Fitting a minibinder to a charged site on an ArsR-type protein

The target, a bacterial HTH arsR-type domain-containing protein, offers a mostly helical site lined with lysine, arginine and histidine, with little nonpolar surface between them. Such groups are comfortable in water, so a binder has to compensate for the water it displaces.

Target sequence: MRLREDVKRMKALTDENRLAIMLALQHGEKCGCDLLEELNISQPTLSHHMKILANSGLVDYYKEGRWIYYSISAKGVQAFRDMIAFYARCDCETNGNIACGRENK

Starting sequence of the 79-residue minibinder: SRALMEAAVLNKVLALKARANELIARLENGDKAAIKPLQEIIAELERLDADPYASEDAEDIIQDLITEIHKKIDYYRQQ

Folding the sequences together gives this model.
Amino acid sequence: MRLREDVKRMKALTDENRLAIMLALQHGEKCGCDLLEELNISQPTLSHHMKILANSGLVDYYKEGRWIYYSISAKGVQAFRDMIAFYARCDCETNGNIACGRENK
Amino acid sequence: SRALMEAAVLNKVLALKARANELIARLENGDKAAIKPLQEIIAELERLDADPYASEDAEDIIQDLITEIHKKIDYYRQQ
């Protein structure tokens, strides 16, 4: 159950357009029109990716009038970071040195 | 039975994937008439994704396939 759910969440970021959307949102919310122009993608493509990102919890959205505004979810990003830290945890320290990598030989 | 119903949905998804791959190949060879049939496949995939017998395996295939179809349409529409 948990492994499958976490795989689904991680897959939200396994696409170049979804990574670009996250980068575009790093400095504040944007409307869909801004994202279409910045990313040079079609509206159906944007809508598809935003559904995936919202379902993963990484992006929030709201409608104001006829416009949809998107932003990074701080709560969702923190949950994602916690998930990565859980699977990337390393307790392989040896007598005063970290031995998980190849550096410091 | 539930297993038979889930298999039927998955088979429909796999058939649509085969058709989409054929149409993508036509699009890659410059046949922009493949775009509309690919958009129709996206619509059918979205319907199957909402099917109560869409297993998690079927839903994973659907999501990846829709992503690929959008990518190909956007790229080759610009060519």

All structures and outcomes here are computed predictions, and none has been checked by experiment.

The starting binder lays its third helix along the site. At one end, its E56 pairs with target R4 and K8, and its D64 with target K11. Further along, its Q63 rests on target I52, its I66, T67 and H70 surround target H48, and its D74 hydrogen-bonds to target S42 and T45. Each design is built from, and compared with, the best so far, called the reference. Swaps are always in the binder.

The first design, E46L/Q63T, replaces a helix 2 glutamate that grazes target K51 and the glutamine lying against target I52. Predicted binding is greatly reduced. No reliable bound arrangement emerges, so there are no new contacts to read. Threonine, branched near the backbone, may suit the helix poorly, but either swap could be responsible.

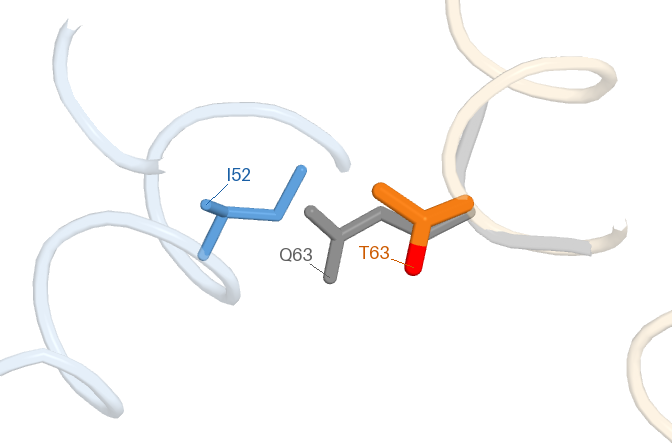
Q63T laid onto the earlier pose near target I52, with the old side chain gray, the new one orange and target residues blue. The close-ups each come from a single predicted structure, whose polar contacts are dashed; the discussion ignores those that don't recur across predictions.

E56L/Q63F changes the partner of target R4 and K8, along with the same glutamine beside target I52. This design underperforms badly in silico and cannot be placed with confidence. Leucine cannot form salt bridges, a plausible cost, though the bulk of phenylalanine may also matter.

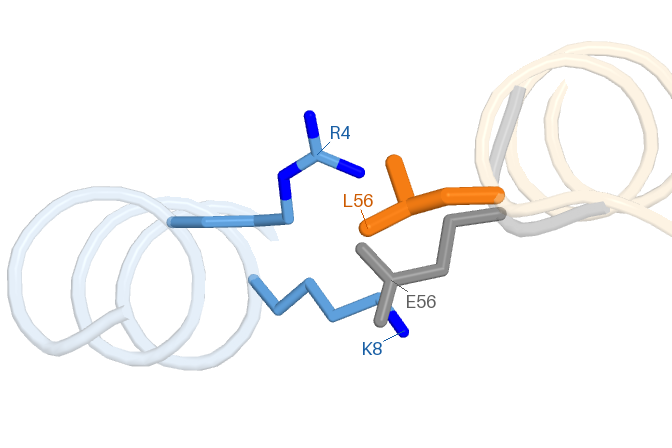
E56L overlaid on the earlier pose, with target R4 and K8.

In D60E/T67I, the outgoing helix 3 residues are an aspartate that brushes target K11 and a threonine hydrogen-bonded to target H48. Predicted binding falls steeply, and the binder's position becomes uncertain. Isoleucine lacks threonine's hydroxyl and may leave a polar patch unsatisfied.

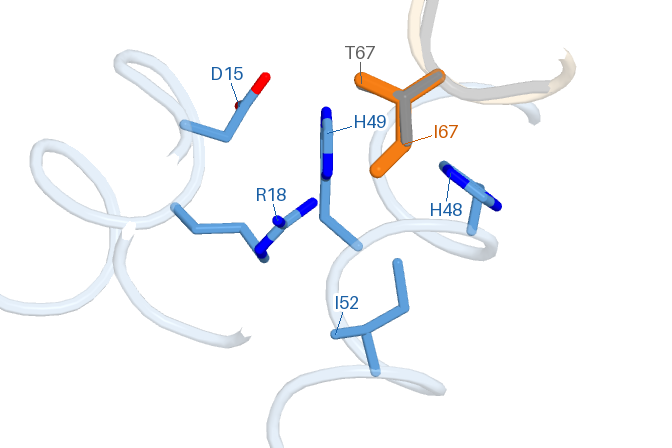
T67I overlaid on the earlier pose, with target D15, R18, H48, H49 and I52.

E56D/T67D shortens the acid paired with target R4 and K8 and puts a charge on the position bonded to target H48. It outperforms the start in silico and becomes the reference. D56 holds target R4, which binder D60 now pairs with too. D67 keeps a hydrogen bond to target H48 and adds a salt bridge to target R18. That bridge may outweigh repulsion from nearby target D15, although the two swaps cannot be credited separately.

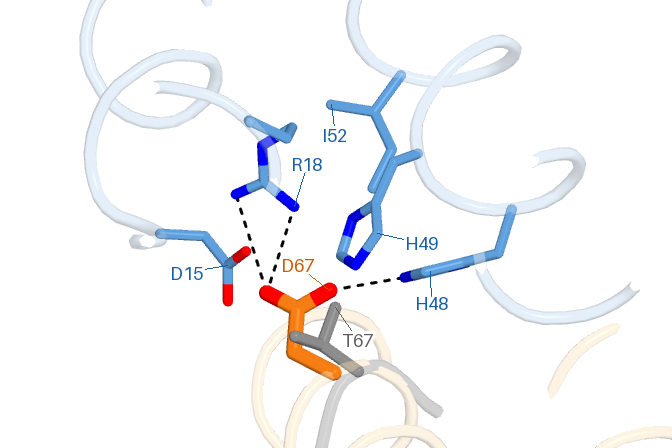
T67D among target D15, R18, H48, H49 and I52.

Next, Q63D/I66G alters two helix 3 residues that lie against target I52 and H48, respectively. Predicted binding is improved, and both swaps are kept. D63 still meets target I52, while G66 hardly reaches target H48. Binder D49 gains a salt bridge to target K51 and binder D67 a backbone hydrogen bond with target H48, as some contacts elsewhere lapse. Glycine usually destabilizes a helix, but here the smaller residues may let it settle differently against the target.

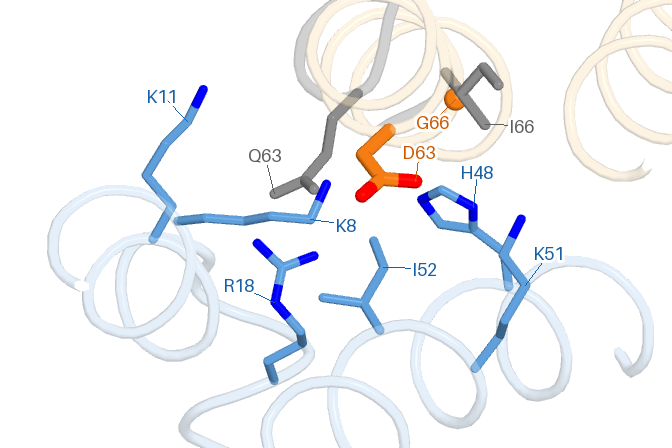
Q63D/I66G with target K8, K11, R18, H48, K51 and I52.

E59Y/H70F exchanges a helix 3 glutamate paired with target K8 and the histidine nestled against target P44, T45 and H48. The result is a large reduction in predicted binding. F70 keeps the same neighbours, but Y59 only skims target K8, and binder D74 loses its hydrogen bonds to target S42. The phenyl ring may disturb that polar end of the interface, though its effect is not isolated.

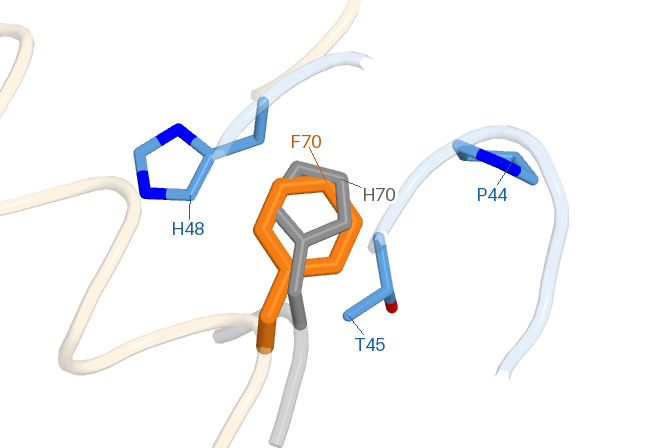
H70F against target P44, T45 and H48.

G66Y puts a large ring where glycine makes only glancing contact with target H48. It underperforms the reference by a wide margin in silico, with no dependable bound structure. Since this is a single swap, a reasonable inference is that the helix has no room for tyrosine here.

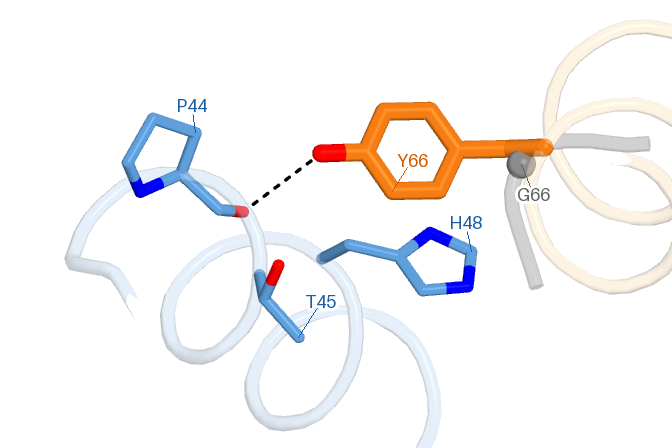
G66Y near target P44, T45 and H48.

E59K reverses the charge of the residue salt-bridged to target K8. Predicted binding is improved, making this the new reference. K59 scarcely contacts target K8, so the contacts do not explain the gain. One possibility is that lysine eases repulsion among the binder's own crowded acids.

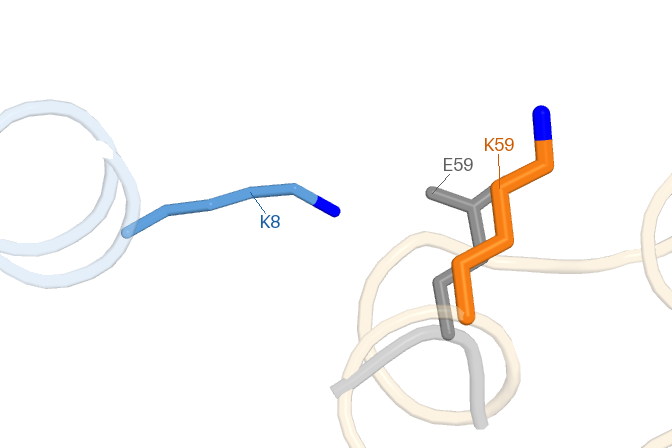
E59K beside target K8.

D49E/D63E/D67T/H70Y touches much of the interface. In the current reference, D49 and D63 both pair with target K51, D67 engages target R18 and H48, and H70 sits on target P44, T45 and H48. The design underperforms in silico. E49 and Y70 keep their predecessors' partners, but E63 turns from target K51 to K8, and T67 offers target R18 a hydrogen bond instead of a salt bridge. Giving up those central charge pairs may be the cost.

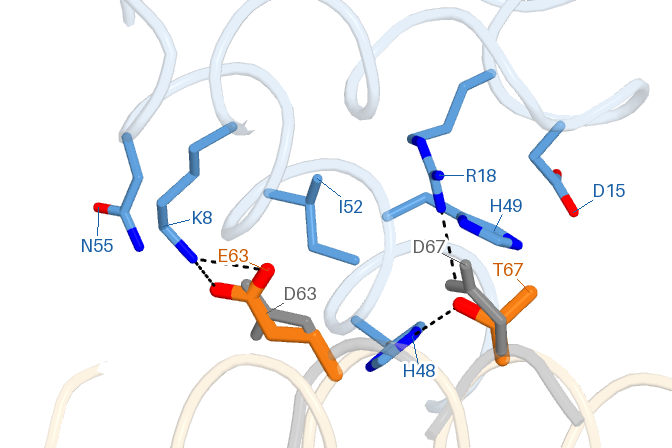
D67T and D63E with target K8, D15, R18, H48, H49, I52 and N55.

K59Q/D64R/D67Q/H70Y replaces the lysine at the edge of target K8, the acids paired with target K11 and R18, and the histidine over target P44. Predicted binding is sharply reduced, and no trustworthy complex results. Removing both acids and setting arginine opposite a lysine probably spoils the charge match.

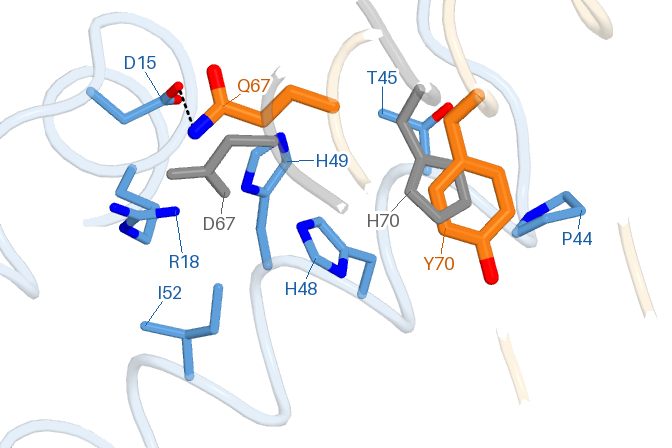
D67Q and H70Y with target residues including R18, P44, T45 and H48.

D67Y/H70Y places tyrosines at the acid that engages target R18 and H48 and at the histidine one turn along, beside target P44 and T45. In silico it falls far short of the reference, and its placement is unresolved. Lost charge and crowding around target H48 are both plausible causes.

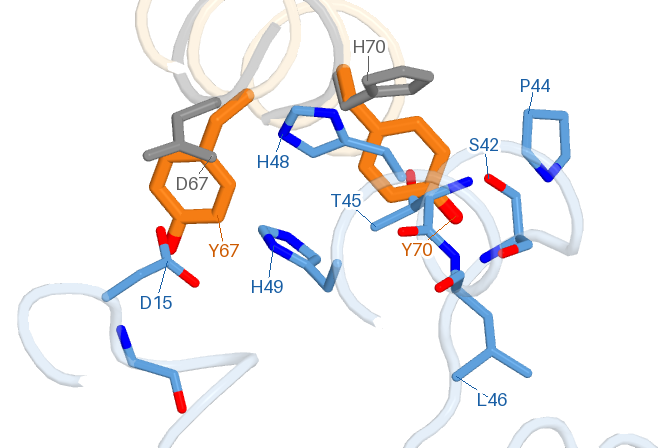
D67Y/H70Y overlaid on the earlier pose, with target residues including D15, P44, T45 and H48.

D63M removes the charge from a residue that pairs with target K51 and leans on target I52. Predicted binding is reduced. Methionine retains the contact with target I52 but cannot make the salt bridge, and target K8 trades binder D60 for D56. This suggests that nonpolar contact alone does not replace what aspartate supplies.

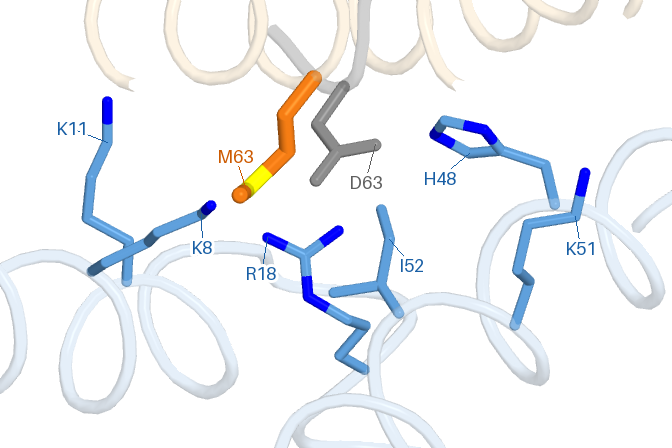
D63M with target K8, K11, R18, H48, K51 and I52.

Q39E/D56E/I61V/I69M restores glutamate at position 56, where aspartate by now only brushes target R4. The other residues, Q39 in helix 2 and I61 and I69 in helix 3, have no lasting target contact. This design outperforms the reference in silico and takes its place. E56 forms a salt bridge with target K8, while the other three still lack a steady partner on the target. Glutamate's longer reach may help in this setting, but aspartate was part of an earlier gain, and changes within the binder could also contribute.

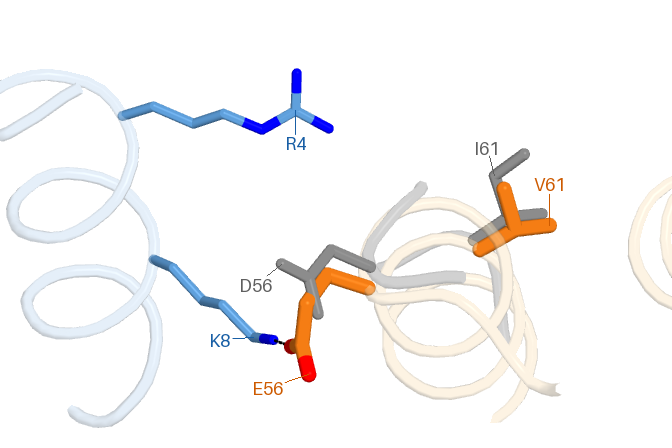
D56E and I61V with target R4 and K8.

E22K/D49E/D63M/G66L changes a helix 1 residue with no regular target partner, both acids paired with target K51, and the glycine next to target H48. Predicted binding drops a long way. E49 keeps its bridge, M63 lies against target K11 and I52, and L66 against target H48. However, position 63 loses its bridge to target K51, binder D60 its bridge to target K8, and binder D67 its backbone hydrogen bond with target H48. The added packing seems a poor exchange for these polar contacts.

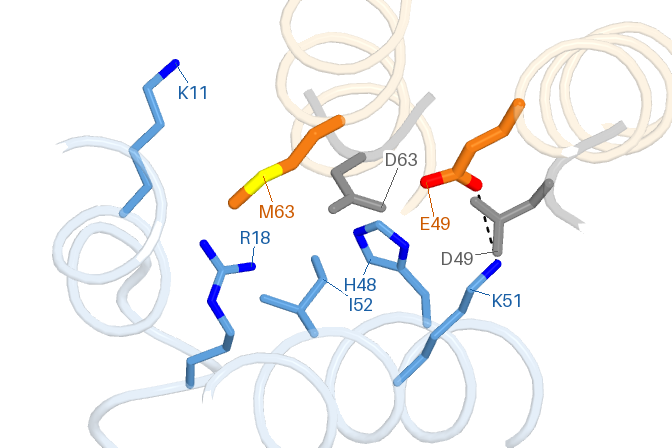
D63M and D49E with target K11, R18, H48, K51 and I52.

I62W/D63W puts tryptophan in place of a helix 3 isoleucine that grazes target K51 and the aspartate that contacts target K51 and I52. It underperforms heavily in silico. W62 makes only faint contact with target H48 and K51, and W63 spreads over target K8, I52 and N55. As with methionine, a bigger side chain apparently fails to make up for the missing salt bridge.

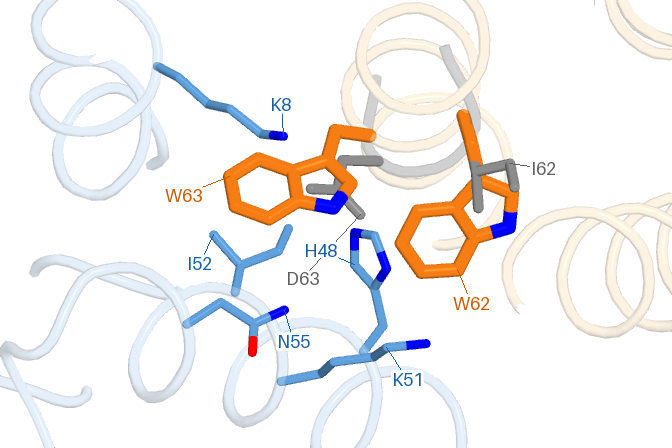
I62W/D63W with target K8, H48, K51, I52 and N55.

H70N substitutes a small amide for the ring resting on target P44, T45 and H48. Predicted binding is reduced. Of those target residues, N70 lies against T45 alone, which suggests that the breadth of the histidine ring matters.

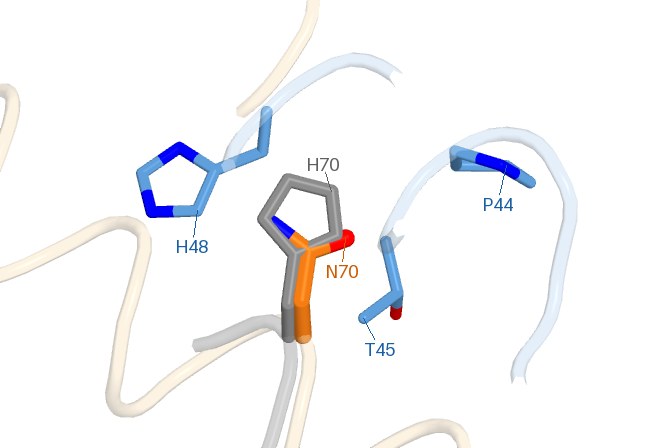
H70N beside target P44, T45 and H48.

The best design overall is therefore the reference set by Q39E/D56E/I61V/I69M. It differs from the start by Q39E/E59K/I61V/Q63D/I66G/T67D/I69M, its predicted binding is greatly improved, and its interface is modelled with confidence.

Final sequence: SRALMEAAVLNKVLALKARANELIARLENGDKAAIKPLEEIIAELERLDADPYASEDAKDVIDDLGDEMHKKIDYYRQQ

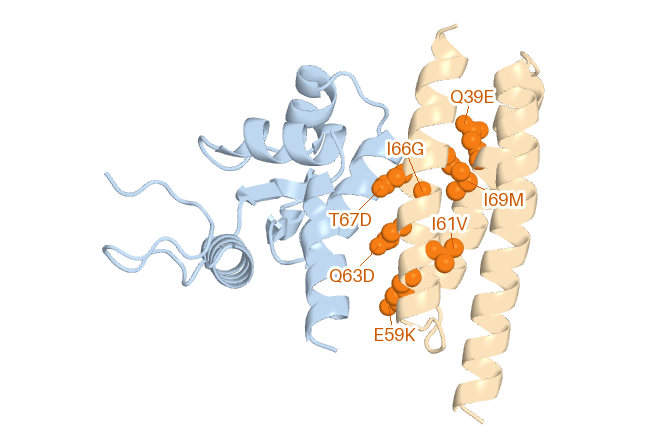
The whole final complex, with the target pale blue, the binder pale orange and side chains that differ from the start as orange spheres.

The predictions favor a binder with an acidic face matched to the target's basic residues. Binder D57 pairs with target R4, E56 and D60 with target K8, D64 with target K11, D67 with target R18, and D49 and D63 with target K51. Aspartate is the preferred residue at binder positions 63 and 67, where it also meets target I52 and H48, respectively. Beyond these, the predictions favor histidine at 70, spanning target P44, T45 and H48, and keeping the hydrogen bonds from binder D74 to target S42 and T45.

Not every salt bridge earns its place, since lysine outperforms glutamate in silico at binder position 59. The predictions also favor glycine at 66 and argue against tyrosine there, against replacing H70, and against trading the central acids for bulky or nonpolar side chains. Single swaps support the preferences at 59, 63, 66 and 70, while the rest are inferred from combined swaps and modelled contacts.